A minibinder for an NlpC/P60 family protein from Enterobacterales

The target sequence is: MTTDEFTDRMVGVPWVNRACSFTACDCWGLVTLYYRHVVGAEIHHDSGYESDSDFMTCYQNEVDFWKREEHPVSGGIFVAYDGSVPVHVGVVLGGMVLHSRGDNGHVRLDRLLTIQRIYSKVEFMTYAGN

The starting binder, 63 residues long, is: MTVQDKIDEVVREATGETAEDTFRKLFFSLADDLPEAFGLPDAELDALKKAVKEEIERQMRAQ

Modelled complex:
């Protein structure tokens, strides 16, 4: 799929914890779907994510497969923090982000600047897994 | 519509949610309805965030 086709398909899809489908996905699930269907790559995912681990545990298990970047990279990800605690992820698409935010939310397309001003800290990463 | 109107709406609709989740829901609603709020200088936006969080917490305690 192209990035535009994926975005059009996914915007408005309901957030469901630990879901990873075109009809429901959480924040990591959306990243997994993007890489699978747009990039043609299967990113590493920890079995703990599928077994009811919390976001922080999943983040710690996955972070070594990602390279930190000083600047946003299209097709990379952002990681959003609440204080020092990572709480959210999504796909960077130029000046926009595609992300699935919880608490009765859905997949959204937002300005990256908006995300950077809602959360305490935002970091950027590109996939480097083997 | 005002920021206070949005706070009142979001708290009224909150069911089993934390103040933190309610705060974020409000700010994503502002991104849809009042995007100019995110053009404020950093100090003014930080002050707005603090005031909004305190009001949400106050309203939730009053339940």

The site on the target has a helical part, carrying Thr114, Ile115, Arg117 and Ile118, with Tyr119 in the loop just beyond. Strands contribute Asp82, His99, Arg101, Arg108 and Asp110, and another loop adds Asp103 and Asn104, so the surface mixes hydrophobic side chains with charges of both signs.

All structures and binding outcomes here are computed, and none has been tested by experiment. Each round makes one or two substitutions in the best binder so far, the reference. At first that is the starting design, which cannot be placed reliably on the target.

Round 1 changes Phe28 to Tyr in the binder's second helix and Phe38 to Gln in its third: essentially no change in predicted binding. One ring gains a hydroxyl and the other gives way to an amide. The placement remains uncertain, the two effects cannot be separated, and neither substitution is kept.

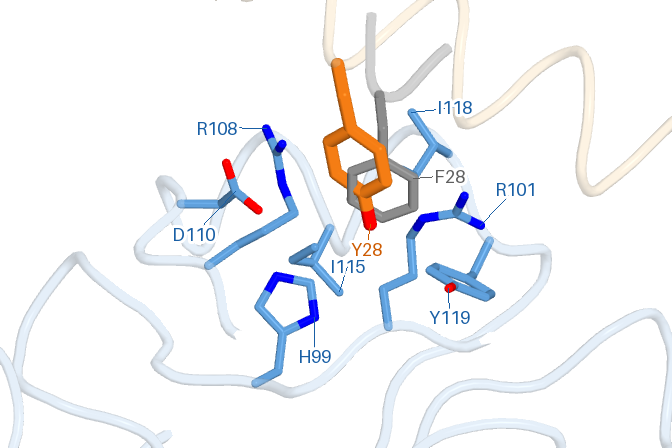
Binder Phe28 to Tyr, with the old side chain gray, the new one orange, and target residues including His99, Arg101 and Ile118 blue. These views use one predicted model apiece and draw its polar contacts as dashes; the text goes by what most predictions agree on, which may be fewer bonds.

In round 2, Phe28 to Ile appears unfavorable to predicted binding. Isoleucine is still hydrophobic, but it lacks a flat ring, and its β-branch suits a helix less well. Either could matter, though there are no dependable contacts to judge by.

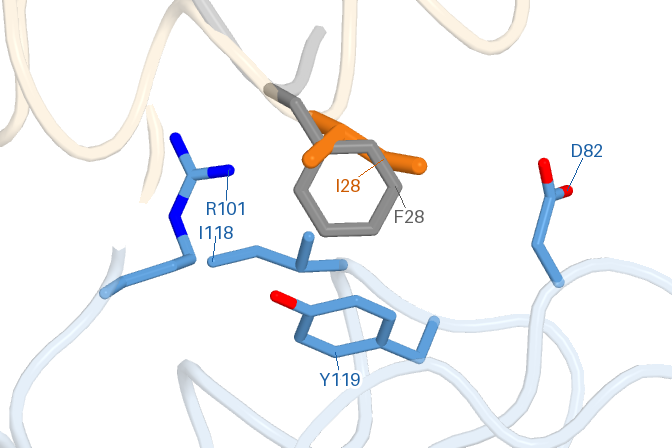
Phe28 to Ile, with the old binder laid onto the new pose near target Asp82, Arg101, Ile118 and Tyr119.

The round 3 sequence, containing Pro41 to Ile in a binder loop, is predicted to bind more loosely. Proline restricts the backbone, so the loop may lose some useful stiffness, but the complex is too poorly defined to confirm this.

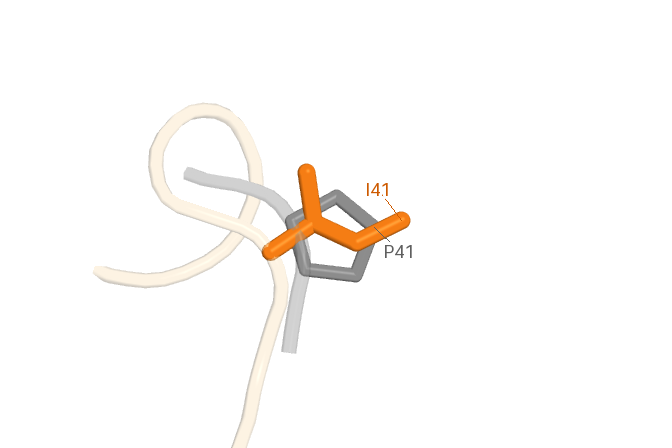
Pro41 to Ile, with the old binder laid onto the new pose and no target residue close enough to draw.

Round 4 tries Phe28 to Leu, which is detrimental as far as predicted binding goes. Leucine is comfortable in a helix, so branching alone is unlikely to explain the isoleucine result. The placement is still unsettled, but hydrophobicity by itself seems insufficient here.

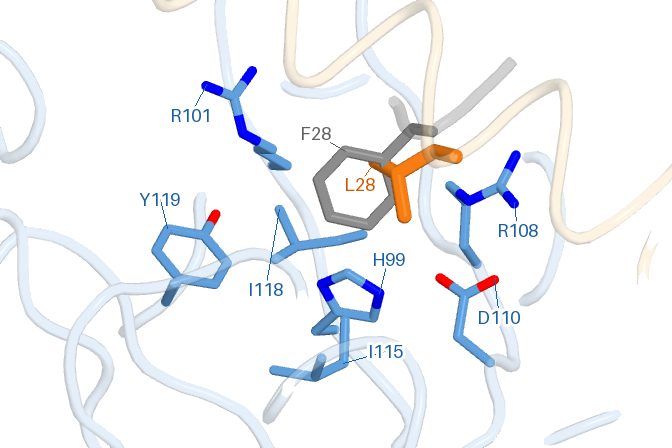
Phe28 to Leu among target residues including His99, Arg108, Ile115 and Ile118.

In round 5, Phe28 to Asp leaves the binder's modelled hold on the target looser. A short carboxylate offers little nonpolar surface and is poor in mid-helix, a plausible explanation even without a trustworthy view of the interface.

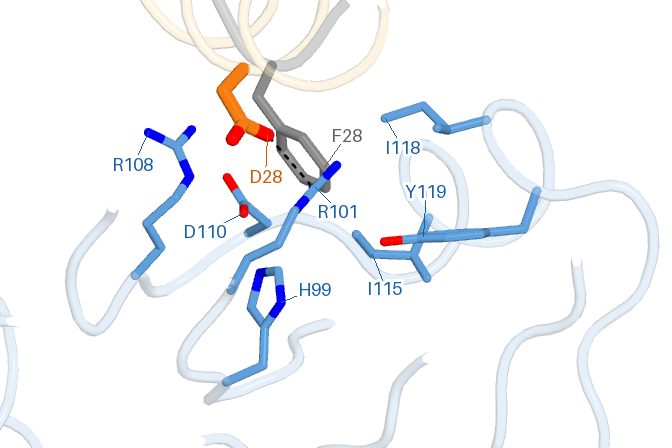
Phe28 to Asp, with target Arg101, Arg108 and Asp110 among the residues shown.

Round 6 pairs Arg24 to Trp with Phe28 to Gln, a turn apart on the second helix: a worse binder by prediction. A new ring at 24 with an amide at 28 yields no settled binding mode, and neither change can be blamed individually.

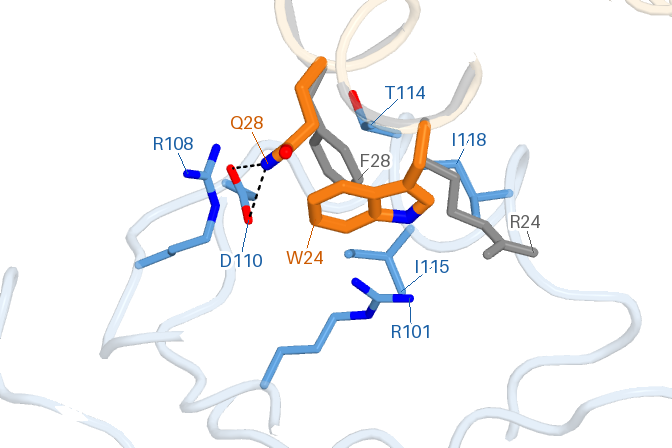
Arg24 to Trp and Phe28 to Gln, with the old binder laid onto the new pose near target Arg101, Arg108, Thr114 and Ile118.

In round 7, it seems that Phe28 to Ser, placed in the reference, is unfavorable to computed binding. No contacts can be assigned with confidence, but shrinking the side chain this far fits the idea that the position needs a broad nonpolar face.

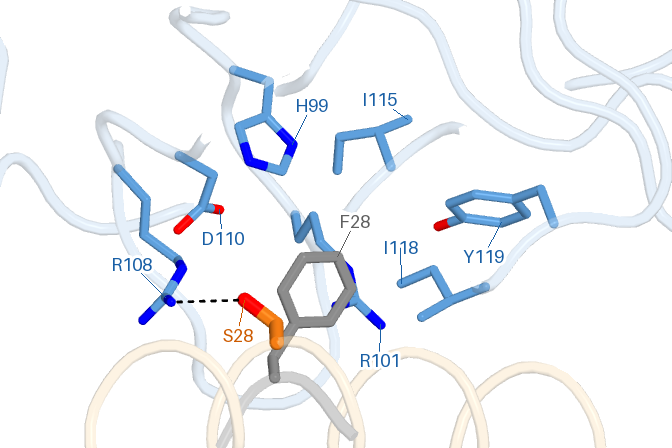
Phe28 to Ser beside target residues including His99, Ile115, Ile118 and Tyr119.

The round 8 sequence, containing Phe28 to Ser and Asp32 to Phe, is expected to bind more loosely than the reference. Supplying a phenyl ring a turn further along the helix does not rescue the serine variant, and the docking stays ambiguous. The starting design remains the reference.

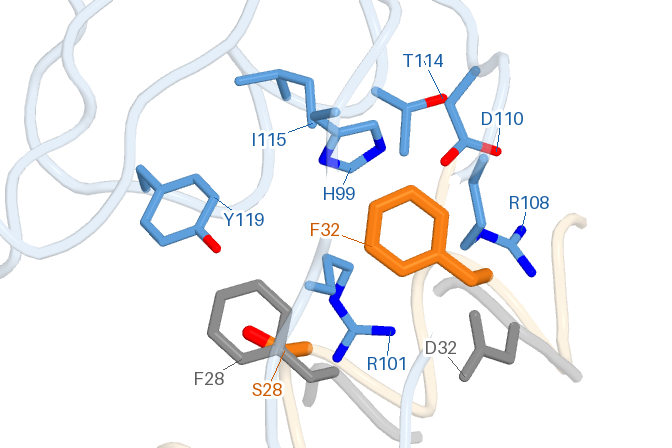
Phe28 to Ser and Asp32 to Phe, with the old binder laid onto the new pose near target Arg108, Asp110, Thr114 and Ile115.

Round 9 combines Arg24 to Met with Lys25 to Arg on the second helix, and for predicted binding the pair is beneficial. The binder now takes up a defined position. Its Met24 lies against target Arg101, Ile118 and Tyr119, while its Arg25 only grazes target Asp103 and Asn104. A flexible, uncharged methionine should suit that patch better than an arginine, which would bring positive charge toward target Arg101. The contacts make that an attractive reading, but the substitutions come together and share the credit. Both enter the reference.

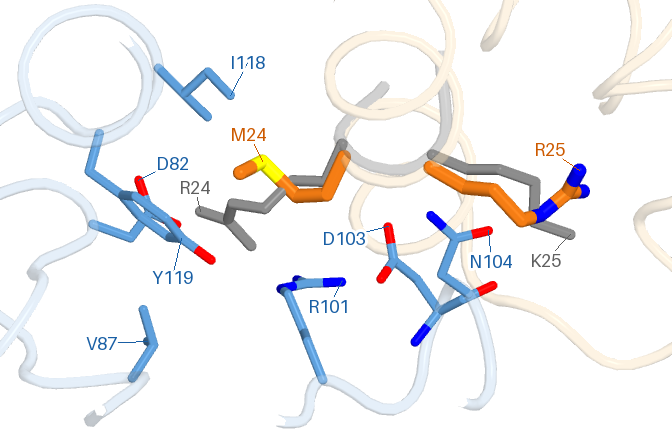
Arg24 to Met and Lys25 to Arg, with target residues including Arg101, Asp103, Asn104, Ile118 and Tyr119.

In round 10, Val52 to Ala leaves the predicted hold on the target tighter, and it is carried forward. Neither residue, in the binder's fourth helix, makes a persistent contact with the target, so the contacts do not explain the gain. Alanine favors helix more than valine does, and the effect may come through the binder's own fold.

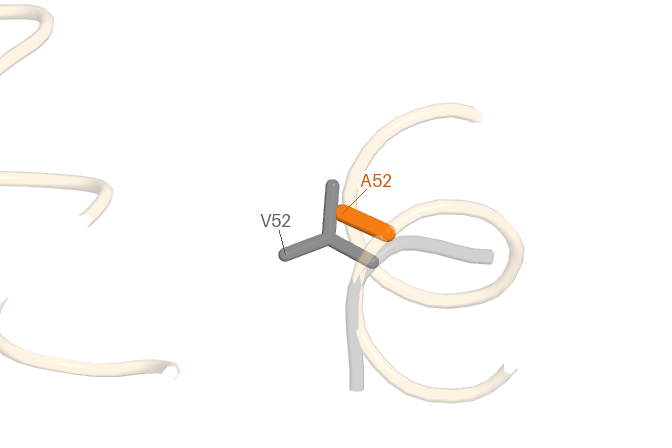
Val52 to Ala, with no target residue near enough to be shown.

Round 11 changes Asp42 to Val, at the start of the fourth helix: a worse predicted binder. In the reference, Asp42 forms a salt bridge with target Arg117. Valine hardly reaches that arginine and has no charge to offer it, so losing the ion pair is the likely cost. The aspartate stays.

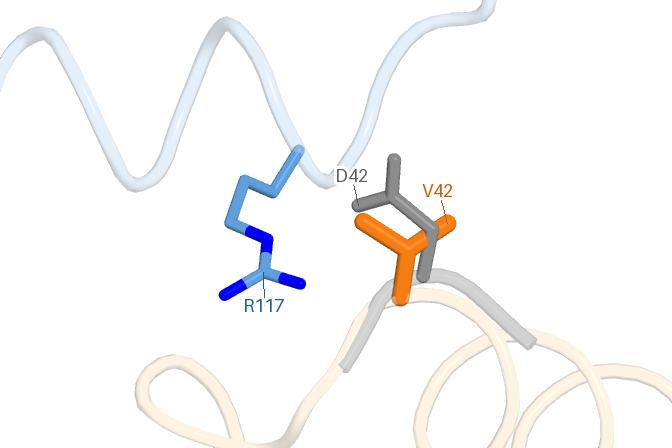
Asp42 to Val next to target Arg117.

In round 12, Met24 to Trp together with Asp42 to Glu seems unfavorable to modelled binding. The tryptophan keeps methionine's contacts with target Arg101, Ile118 and Tyr119 and also reaches Asp82. Elsewhere, binder Glu17 comes against target Asp103, and binder Glu20 gains a salt bridge to target Arg101. On the other hand, Glu42 fails to keep the bridge to target Arg117 despite its charge, and binder Phe28 loses touch with target Ile115. The bulky indole may shift the helix, or the longer acid may have the wrong reach. The added contacts apparently do not compensate, and the pair is dropped.

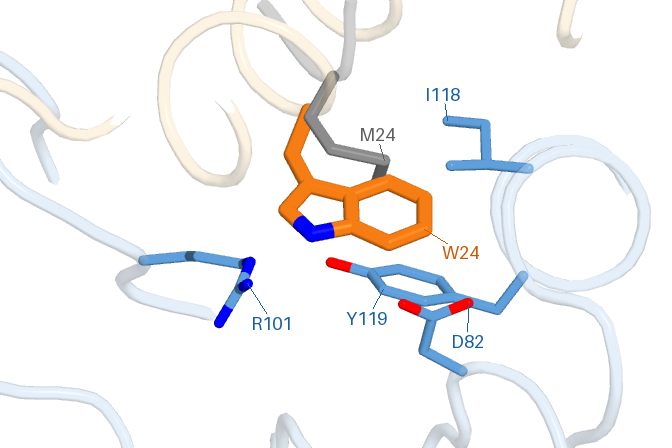
Met24 to Trp with target Asp82, Arg101, Ile118 and Tyr119.

The round 13 sequence, containing Glu20 to Val and Phe28 to His on the second helix, is predicted to bind far more loosely. In the reference, Phe28 nestles among target His99, Arg101, Arg108, Ile115 and Ile118, with a backbone hydrogen bond to Arg108. The variant no longer has a well-defined position at all. Removing binder Glu20 from beside target Asp82 might have eased a repulsion, so suspicion falls on the smaller, more polar histidine, although this round does not isolate it.

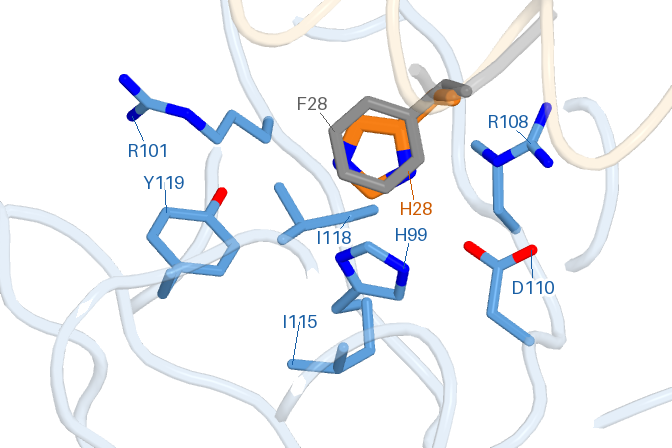
Phe28 to His amid target residues including His99, Arg101, Arg108, Ile115 and Ile118.

Round 14 makes Phe27 to Leu on the second helix, which is strongly beneficial as far as predicted binding goes, and the variant becomes the reference. Both side chains rest against target Ile118, and binder Met24 actually gives up its contact with target Arg101, so the contacts offer no clear account of so large a gain. Perhaps the smaller leucine fits around Ile118 more easily and lets the helix seat better.

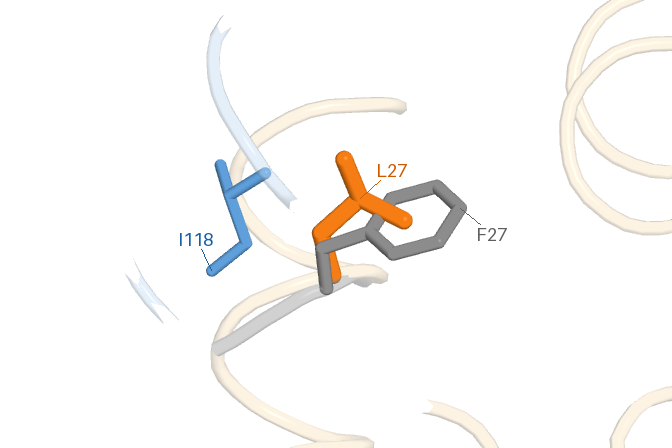
Phe27 to Leu against target Ile118.

In round 15, Leu27 to Phe with Lys49 to Phe leaves the computed hold on the target far looser. In the reference, Leu27 meets target Ile118, and Lys49, on the fourth helix, donates a hydrogen bond to the backbone of target Arg117. The variant cannot be docked with any certainty. Undoing the previous substitution presumably costs a good deal, but the earlier reference with Phe27 still had a defined placement. That suggests further harm from Phe49, whose side chain cannot make the hydrogen bond.

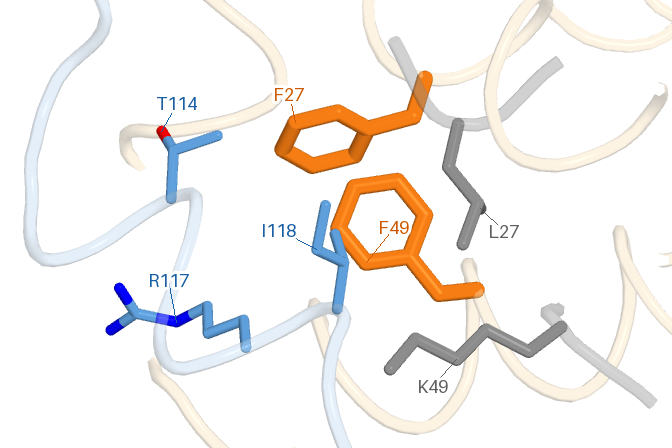
Leu27 to Phe and Lys49 to Phe with target Thr114, Arg117 and Ile118.

Round 16 changes Pro41 to Lys: no appreciable change in predicted binding, so proline stays. Either residue merely brushes target Arg117 from the binder's loop. Since the flexible lysine is tolerated, lost rigidity is a doubtful explanation for round 3, where isoleucine's shape or the different reference may have mattered more.

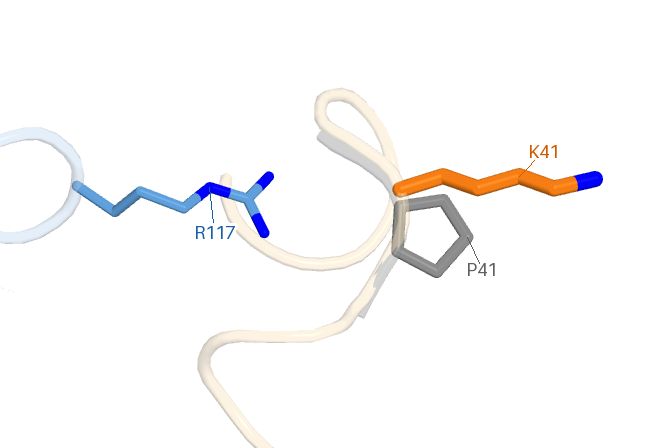
Pro41 to Lys near target Arg117.

In round 17, Glu17 to His with Phe28 to His appears highly unfavorable to predicted binding. Glu17, in a binder loop, only skims target Asn104, and histidine there makes no lasting contact. At 28, histidine hydrogen-bonds to target Arg101 and still lies against it and Ile118, but phenylalanine's contacts with target His99, Arg108, Ile115 and Tyr119 are gone. This loss of packing is the likelier cause and agrees with round 13, though His28 is again accompanied by another change. Neither is kept.

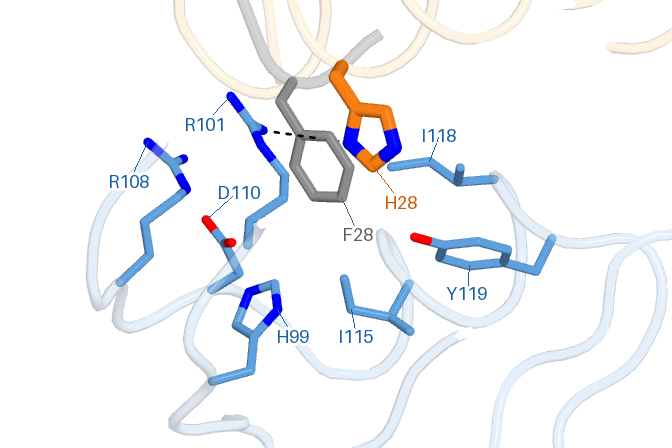
Phe28 to His, with target Arg101, Arg108, Ile118 and Tyr119 among the residues drawn.

The round 18 sequence, containing Leu27 to Ile and Pro41 to Asp, is expected to bind much more loosely and is set aside. Ile27 still meets target Ile118, and Asp41 stays at the fringe of target Arg117 without forming a salt bridge, so the contacts leave the drop unexplained. A β-branched residue in the helix or an extra acid beside binder Asp42 could each be responsible.

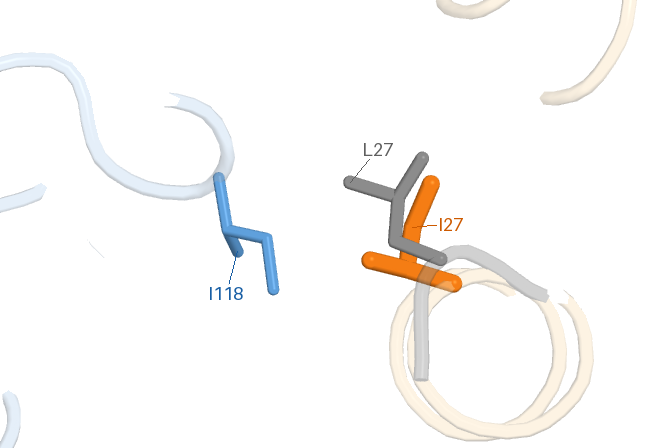
Leu27 to Ile beside target Ile118.

The best design of the series is the round 14 variant, predicted to bind far better than the start and with a confidently modelled interface. It carries Arg24 to Met, Lys25 to Arg, Phe27 to Leu and Val52 to Ala, and its sequence is: MTVQDKIDEVVREATGETAEDTFMRLLFSLADDLPEAFGLPDAELDALKKAAKEEIERQMRAQ

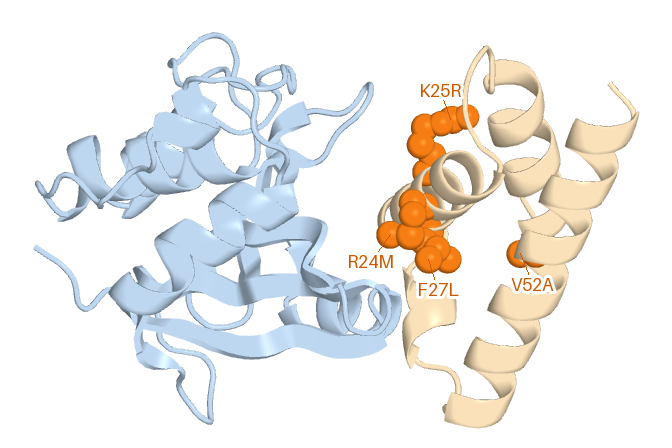
The whole final complex, with the target pale blue, the binder pale orange, and the side chains that differ from the start as orange spheres.

For this target, the predictions favor a helix presenting a well-fitted hydrophobic face to Ile118 and its neighbors. At its center is binder Phe28, lying among target His99, Arg101, Arg108, Ile115, Ile118 and Tyr119. Every variant with an aliphatic residue, a small or polar nonaromatic residue, or histidine there fares worse, and only the one with tyrosine, tried alongside another change, holds level. Beside that ring, the predictions prefer moderate bulk: leucine over phenylalanine at 27, against target Ile118, and methionine at 24, against target Tyr119, the latter introduced together with Arg25.

The other modelled anchor is target Arg117. It forms a salt bridge with binder Asp42, lies against binder Leu45, hydrogen-bonds to the binder's backbone at Phe38 and Leu40, and accepts a hydrogen bond from binder Lys49 on its own backbone. Binder Phe38 also covers target Thr114 and Ile118, and binder Asp32 pairs with target Arg108, though neither is tested alone. Binder Glu20, Asp21 and Asp32 remain near like charges on target Asp82, Asp103 and Asp110, respectively, at an unknown cost. On balance, the predictions favor keeping aspartate at 42, a hydrogen-bond donor at 49 and alanine at 52, while avoiding extra aromatic bulk at 24, 27 and 49 and any loss of the six-membered ring at 28.